# Fitting an antibody to an acidic face of a NifU domain

A small serine, set among the glutamates of a helix, marked the site addressed by this antibody Fv. The target was a NIF system FeS cluster assembly NifU C-terminal domain-containing protein from the Bacteroidota/Chlorobiota group.

Target sequence: MHNREELLARIESSLEAIRPHLEADGGNVEVVDFTDEHIVKIRLLGACSDCSMSLMTIRAGIEEAIKRVVPEVAGVEPVTDIF

Starting antibody: VH: QVQLVQSGAEVKKPGSSVKVSCKASGGSFEHFAFSWVRQAPGQGLEYLGWILPHHDITKYNEKFKGRVTITADKSTSTAYMELSSLRSEDTAVYYCARGIVYGRRRTVSLDYWGQGTMVTVSS VL: DVVMTQSPLSLPVTLGQPASISCRSSQSLVDKFGNNLLYWFQQRPGQSPRRLIYKAFIRASGVPDRFSGSGSGTDFTLKISRVEAEDVGVYYCMQSIESIPTFGQGTKLEIK

Backbone model:
């Protein structure tokens, strides 16, 4: 089970395919962590980060895009900065 | 084991072009960036650019704008760098190197390097 | 462009003694997650570069523990606790905070 660097490369690469769509809507995404349980932690940026009602829809779309390339990913979870 | 094997040394005349290949094995190809870095004799390292073969995303060092083309062939797991309008100062060892492209700023790490390809430009 | 400045450019060291190489960047190399996007490479005579340290502190696989990285922000150091004969070569720092990385000038380590 030694290919974390391989999985991370595929995760990051899969996001490049959807990044233009996020940017067109005034947003973006960053990977913050990839856990031992194969959960991808993401941070949504710009317009995407300001709308909590659409977070589940955006997350699901990102998760689908990642899983299409990296089926080994168990899930995608957002990280929220709490003040 | 990840390996990057480059094409052999080349001797070129000024004004011509060179195309160097870099064949990758031992890991996935299309999801890693393949970078080209050169080293003139007795000099340091200079970055030319990189390609992420997944969706053919490229980035070039502006210094080489219009002279460098970086491509990849996913079916053969081979990256290519072509440098045109060669000058004597382009004499260098050309390295390919593999890495991960991160985030929206598309920053690149490097983990494995090829053996280098000597390109000599002389009349 | 992020300018990377190494010192010294030439480093003669007595075998078995420590060595220290400094790298300074014109901008902070800390990303929004706290990572220092600074890398160290070793180029032995006649060889291609190899990765020594990534993200300022983490030794690459197969790199002896006598190599260590430290620093943060704009100032970084590569240390070799006890120089061995196979350590002769040129050491480069590289920034990766921008999409086109840049290298320091290199530090040539020699046994005196």
């Amino acid at each position: 089970m030694h290919n974390r660097e391989e999985l991370l490369a595929r995760i990051e690469s899969s996001l490049e395919a959807i990044r233009p769509h996020l940017e067109a809507d005034g947003g973006n995404v960053e990977v913050v962590d990839f856990t031992d349980e194969h959960i991808v932690k993401i941070r949504l940026l710009g317009a995407c980060s300001d709308c909590s009602m659409s977070l589940m829809t955006i997350r699901a779309g990102i998760e689908e895009a990642i899983k299409r390339v990296v089926p080994e990913v168990a899930g995608v979870e957002p990280v929220t900065d709490i003040f | 084991q990840v390996q990057l094997v480059q094409s052999g040394a080349e001797v070129k005349k000024p004004g011509s072009s060179v195309k160097v290949s870099c064949k990758a094995s031992g890991g996935s190809f299309e999801h890693f960036a393949f970078s080209w870095v050169r080293q003139a004799p007795g000099q340091g390292l200079e970055y030319l650019g990189w390609i992420l073969p997944h969706h053919d995303i490229t980035k070039y060092n502006e210094k080489f704008k219009g002279r460098v083309t970086i491509t990849a062939d996913k079916s053969t797991s081979t990256a290519y760098m072509e440098l045109s309008s060669l000058r004597s100062e382009d004499t260098a060892v050309y390295y390919c190197a593999r890495g991960i492209v991160y985030g929206r700023r598309r920053t690149v790490s490097l983990d494995y390097w090829g053996q280098g390809t000597m390109v000599t430009v002389s009349s | 462009d992020v300018v990377m400045t190494q010192s010294p450019l030439s480093l003669p060291v007595t075998l078995g003694q420590p060595a220290s190489i400094s790298c300074r960047s014109s901008q902070s190399l800390v990303d929004k997650f706290g990572n220092n996007l600074l890398y160290w490479f070793q180029q032995r005579p006649g060889q291609s570069p190899r990765r020594l340290i990534y993200k300022a502190f983490i030794r690459a696989s197969g790199v002896p523990d006598r190599f260590s990285g430290s620093g943060s922000g704009t100032d970084f150091t590569l240390k070799i606790s006890r120089v061995e004969a196979e350590d002769v070569g040129v050491y480069y720092c590289m920034q990766s905070i921008e999409s086109i990385p840049t290298f320091g000038q290199g530090t040539k380590l020699e046994i005196k």

All structures and binding effects here were computed, not measured, and may be mistaken. Heavy- and light-chain residues carry the prefixes H: and L:, unprefixed residues belong to the target, and numbering is sequential along each chain. Each mutant was built on, and compared with, the best design so far, the incumbent.

## Mutant 1

The pair H:p.His31Phe and H:p.Ile57Leu was predicted to be advantageous and was kept. In CDR-H1, H:His31 had rested against Arg10, Ser13 and Val69, hydrogen-bonding to the serine. Phenylalanine gave up that bond, kept those neighbours and reached Ala9, while H:His54 and H:His55 took up hydrogen bonding to Ser13. In CDR-H2, H:Leu57 only grazed Glu16, where isoleucine had packed. Neither replacement could be credited alone.

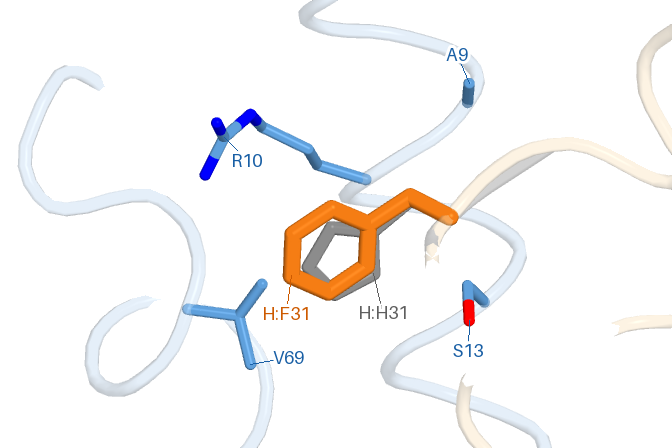
H:p.His31Phe, with the old side chain gray, the new one orange, and target residues Ala9, Arg10, Ser13 and Val69 blue. Dashes in these pictures mark polar contacts in a single prediction; the text follows the consensus of the predictions, so the two can differ.

## Mutant 2

With H:p.Phe32Val and H:p.His54Thr, the antibody was expected to be a much weaker binder, so the incumbent stayed. H:Phe32 had covered Glu6 and Ala9, and H:His54 had hydrogen-bonded to Ser13. Shorter, branched side chains may have failed to reach the helix, but the complex could not be modelled reliably enough to tell.

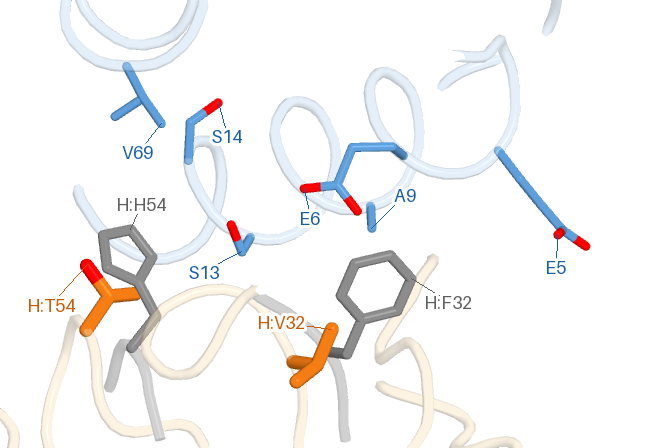
H:p.Phe32Val and H:p.His54Thr beside Glu6, Ala9, Ser13 and Val69.

## Mutant 3

Together, H:p.Asp111Asn and L:p.Lys32Ser were predicted to stabilize the complex, giving a new incumbent. In CDR-H3, H:Asp111 had held a negative charge near Glu5; neutral asparagine offered a hydrogen bond instead. Glu5 also switched its salt bridge from L:Arg51 to H:Arg98, and its packing from H:Ile100 to H:Phe32. In CDR-L1, L:Ser32 merely brushed Arg43, whereas lysine had lacked a steady partner. Relief of repulsion was a plausible explanation, though it was not tested separately.

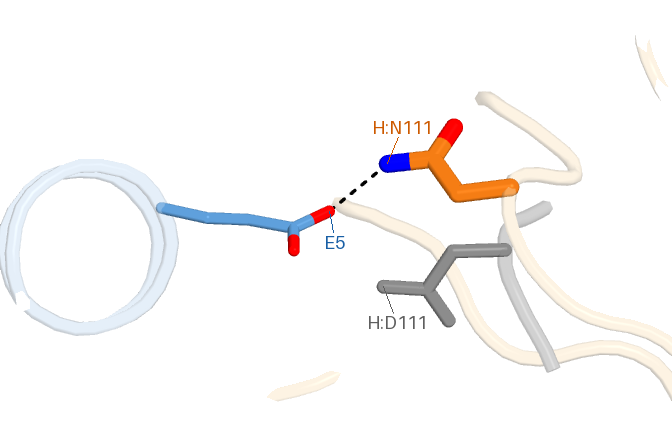
H:p.Asp111Asn next to Glu5.

## Mutant 4

The single replacement H:p.Arg104Leu was predicted to be severely damaging and was dropped. This CDR-H3 arginine had lain against Asn28 and Leu45, holding Glu30 through a salt bridge and a backbone hydrogen bond. Leucine touched Asn28 and Glu30 but lost the polar interactions. Hydrocarbon contact was apparently a poor substitute for charge pairing on this strand.

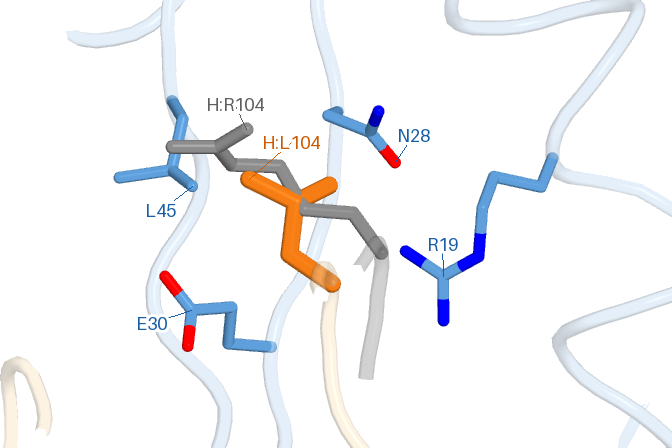
H:p.Arg104Leu among Arg19, Asn28, Glu30 and Leu45.

## Mutant 5

Combining H:p.Phe31Trp with H:p.Gly103His gave a mutant that greatly underperformed the incumbent in silico. H:Phe31 had occupied the patch around Ser13, and H:Gly103 had made a backbone hydrogen bond to Glu12. No dependable binding geometry emerged. Both replacements added bulk, so crowding was possible at either position.

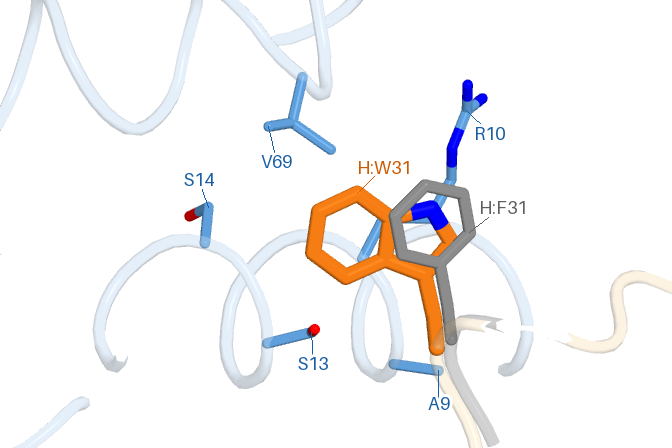
H:p.Phe31Trp, overlaid on the earlier design's pose, near Ala9, Arg10, Ser13 and Val69.

## Mutant 6

H:p.Ser28Arg, H:p.Phe32Arg, H:p.Arg104His and L:p.Phe33Arg were jointly predicted to destabilize the complex severely, and none was kept. The original residues had supplied hydrogen bonds to Glu6, aromatic packing on helix and strand, and the Glu30 salt bridge. The mutant's placement was too uncertain to assign new contacts, but simply adding positive charge against this acidic surface did not appear sufficient.

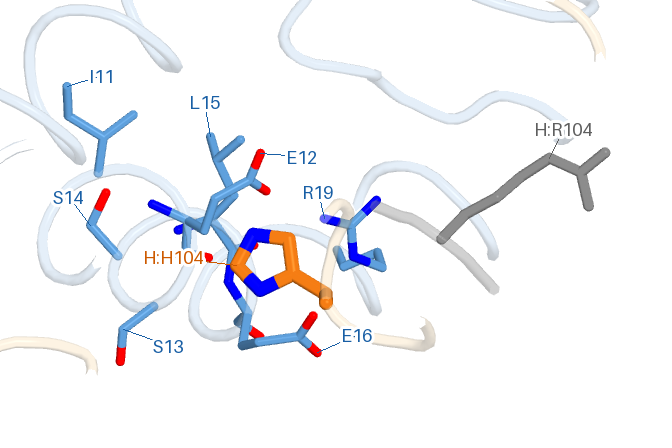
H:p.Arg104His, superimposed on the earlier design's pose, with Glu12, Ser13, Glu16 and Arg19.

## Mutant 7

An antibody carrying H:p.Phe31Trp and H:p.His54Phe was expected to be a weaker binder and was set aside. H:Trp31 retained Ala9, Arg10 and Val69 and made a backbone hydrogen bond to Ser13, while H:Phe54 pressed on Ser13, which histidine had only skimmed in the incumbent. However, H:Ser28 lost its backbone hydrogen bond to Glu6, perhaps because the larger rings shifted CDR-H1.

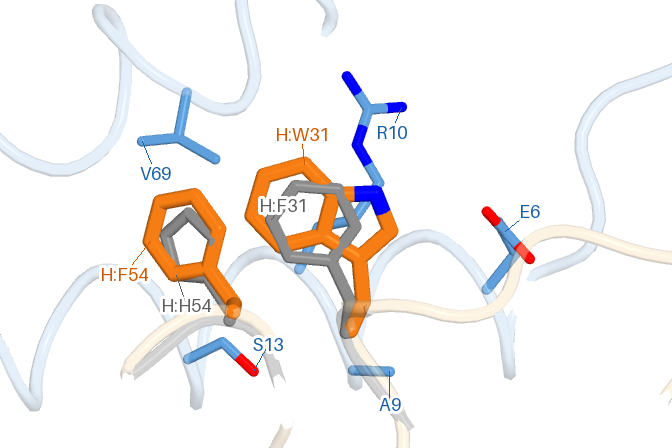
H:p.Phe31Trp and H:p.His54Phe with Glu6, Ala9, Arg10, Ser13 and Val69.

## Mutant 8

On its own, H:p.His54Tyr was predicted to be tolerated, without displacing the incumbent. Tyrosine turned glancing contacts with Ser13 and Val69 into closer packing. H:Phe31 gained a backbone hydrogen bond to Ser13 as H:His55 lost its bond there, possibly an even trade. Since a large ring fitted here, tryptophan became the likelier suspect in mutant 7.

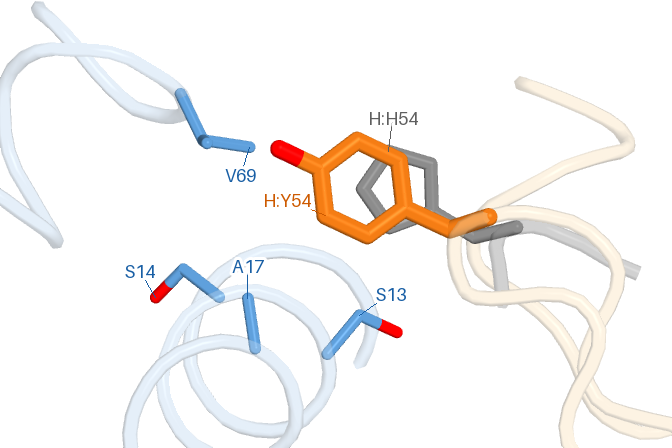
H:p.His54Tyr facing Ser13, Ser14, Ala17 and Val69.

## Mutant 9

The set H:p.Gly27His, H:p.Ser28His, H:p.His55Tyr and H:p.Val101His underperformed in silico by a wide margin and was discarded. H:His27 stayed at the fringe of Glu6, and H:His28 exchanged serine's hydrogen bonds for packing against Glu6 and Arg10. H:Tyr55 bonded to the backbone of Ala17 instead of Ser13, and H:His101 met Glu16.

Elsewhere, H:Arg106 moved its salt bridge from Glu16 to Glu23, H:Phe31 left Ala9, and H:Arg104 lost its backbone bond to Glu30. The added packing seemingly could not repay the disturbed polar network.

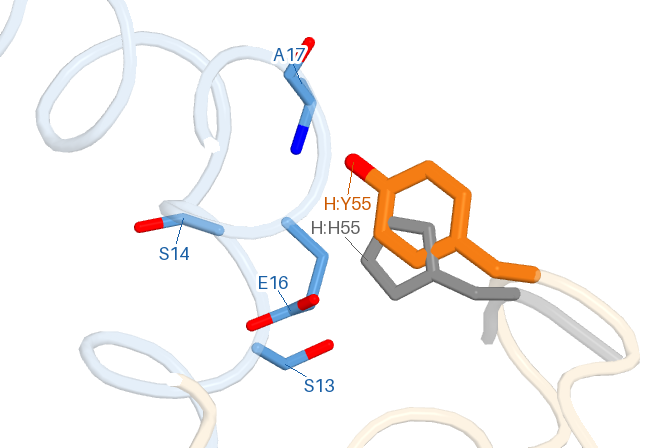
H:p.His55Tyr alongside Ser13, Ser14, Glu16 and Ala17.

## Mutant 10

H:p.His55Leu was expected to yield a stronger binder, and this mutant became the incumbent. Leucine kept the CDR-H2 contact with Glu16 and Ala17 while surrendering the hydrogen bond to the Ser13 backbone. H:Leu52 now reached Glu16 and H:Arg106 added a salt bridge to Glu23, although H:Gly103 lost its bond to Glu12. An aliphatic side chain probably suited the alanine methyl and the glutamate's hydrocarbon stem.

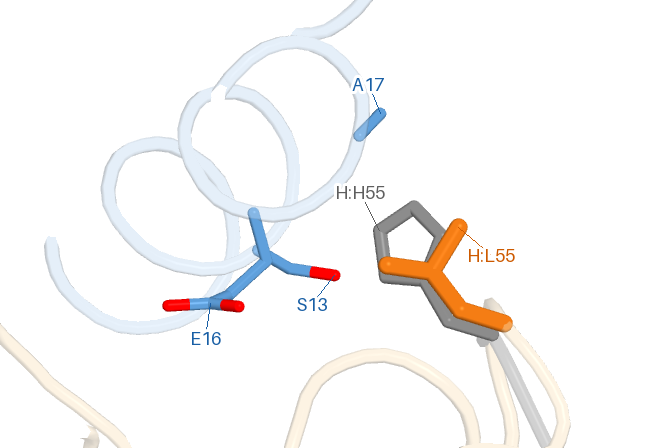
H:p.His55Leu beside Ser13, Glu16 and Ala17.

## Mutant 11

In silico, H:p.Phe32Tyr performed about level with the incumbent and was not adopted. The ring still covered Glu6 and Ala9 and gained a hydrogen bond to Glu6, but it no longer leaned on Glu5, and H:Arg106 lost packing against Glu16. The gain and losses may have cancelled.

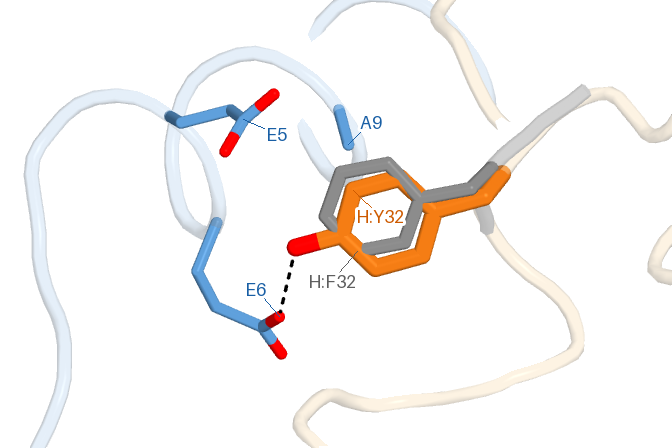
H:p.Phe32Tyr near Glu5, Glu6 and Ala9.

## Mutant 12

The reversion H:p.Phe31His was predicted to be tolerated, with no clear gain, so phenylalanine stayed. Histidine kept Arg10 and recovered its hydrogen bond to Ser13 but released Ala9 and Val69, and H:His54 lost its own bond to Ser13. In this background, polar and nonpolar rings seemed interchangeable, a caution against crediting mutant 1 to phenylalanine alone.

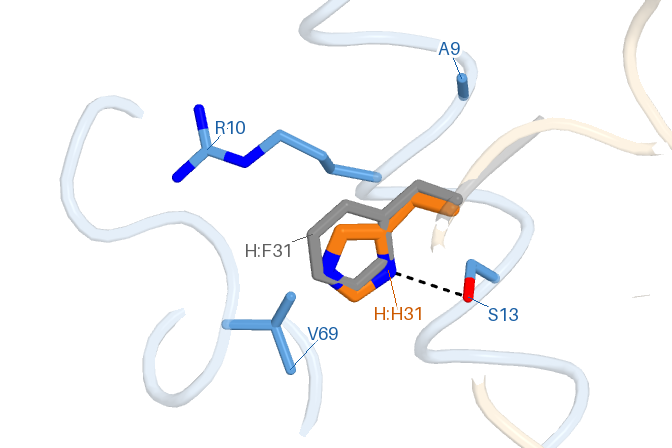
H:p.Phe31His with Ala9, Arg10, Ser13 and Val69.

## Mutant 13

H:p.Ser28Trp was predicted to destabilize the complex and was not carried forward. Tryptophan lay against Glu6 and Arg10 and still hydrogen-bonded to Glu6, yet the backbone bond made by serine disappeared. As in mutants 7 and 9, extra surface apparently mattered less than the close approach of CDR-H1 to Glu6.

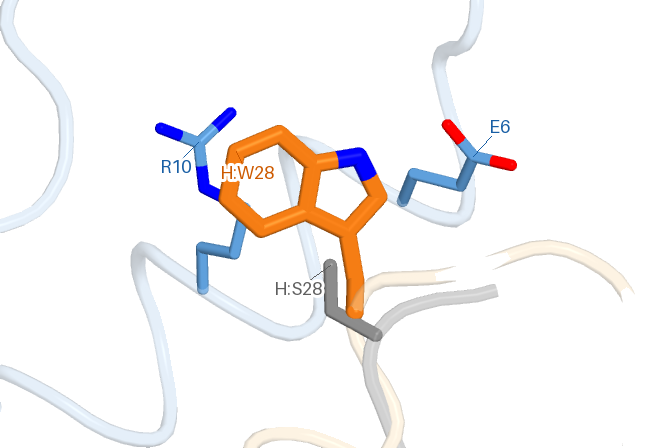
H:p.Ser28Trp next to Glu6 and Arg10.

## Mutant 14

Introduced together, H:p.Ser28Gly, H:p.Gly103Phe, H:p.Arg106Met and H:p.Tyr112Ile were predicted to be highly damaging, leaving the incumbent in place. H:Ser28 had bonded to Glu6, the H:Gly103 backbone to Arg19, and H:Tyr112 to Glu5, while H:Arg106 had bridged Glu16 and Glu23. Stripping out hydroxyls and a charge plausibly cost those interactions, but without a trustworthy model of the complex the cause remained open.

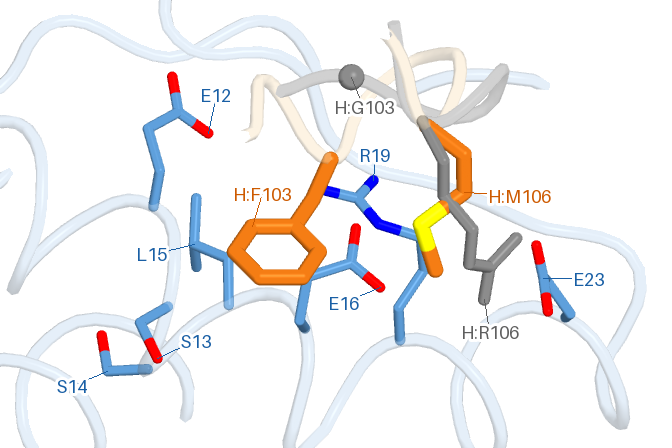
H:p.Gly103Phe and H:p.Arg106Met, placed on the earlier design's pose, with Glu12, Glu16, Arg19 and Glu23.

## Mutant 15

The combination of H:p.His54Tyr, H:p.Val101Leu, H:p.Asn111Asp and L:p.Phe33Asn outperformed the incumbent in silico and succeeded it. H:Tyr54 traded a hydrogen bond for packing on Ser13, and H:Leu101 settled against Glu16, which valine had hardly reached. Where L:Phe33 had covered Glu30, Val32 and Arg43, asparagine hydrogen-bonded to Arg43 and the Val31 backbone. H:Phe31 left Ala9 but gained a backbone bond to Ser13, and H:Gly103 regained its bond to Glu12.

H:Asp111 again put like charge beside Glu5, so the other changes may have outweighed a penalty there. Tyrosine had been neutral alone in an earlier background, and no single replacement could claim this gain.

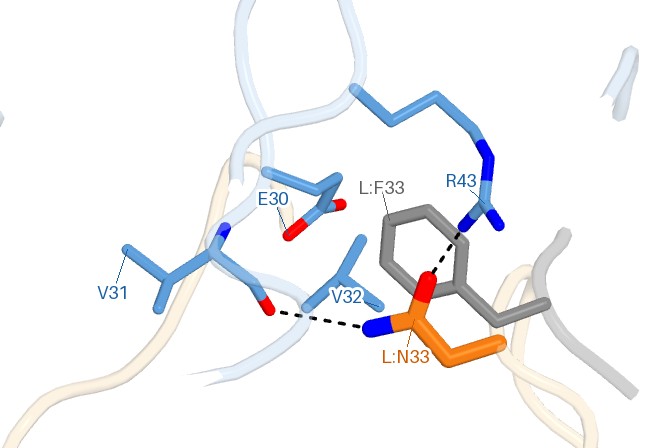
L:p.Phe33Asn by Glu30, Val31, Val32 and Arg43.

## The resulting design and its interface

Mutant 15 was the best design overall, expected to be a much stronger binder than the starting antibody, with a confidently modelled interface. It differed from the start by H:p.His31Phe, H:p.His54Tyr, H:p.His55Leu, H:p.Ile57Leu, H:p.Val101Leu, L:p.Lys32Ser and L:p.Phe33Asn.

Final antibody: VH: QVQLVQSGAEVKKPGSSVKVSCKASGGSFEFFAFSWVRQAPGQGLEYLGWILPYLDLTKYNEKFKGRVTITADKSTSTAYMELSSLRSEDTAVYYCARGILYGRRRTVSLDYWGQGTMVTVSS VL: DVVMTQSPLSLPVTLGQPASISCRSSQSLVDSNGNNLLYWFQQRPGQSPRRLIYKAFIRASGVPDRFSGSGSGTDFTLKISRVEAEDVGVYYCMQSIESIPTFGQGTKLEIK

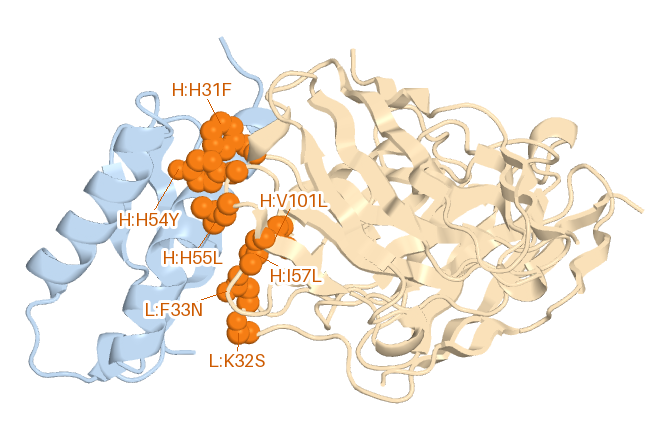
The whole final complex, with the target pale blue, the antibody pale orange, and side chains that differ from the start as orange spheres.

The predictions favored CDR-H3 arginines placed against particular glutamates: above all H:Arg104 at Glu30, with H:Arg106 at Glu16 and Glu23 and H:Arg98 at Glu5 less directly supported. Along the helix, they favored a small hydrogen-bonding residue at H:28, aliphatic leucine at H:55, and rings at H:31, H:32 and H:54, with some latitude in ring type. Leucine at H:101 and a polar amide at L:33 belonged to the best combination but were never tested alone, and H:111 accommodated aspartate or asparagine.

The clearest things to avoid were a nonpolar replacement for H:Arg104 and bulk at H:28. Tryptophan at H:31, large side chains in place of H:Gly103, and removal of the rings at H:32 and H:54 also accompanied predicted losses, though always alongside other replacements.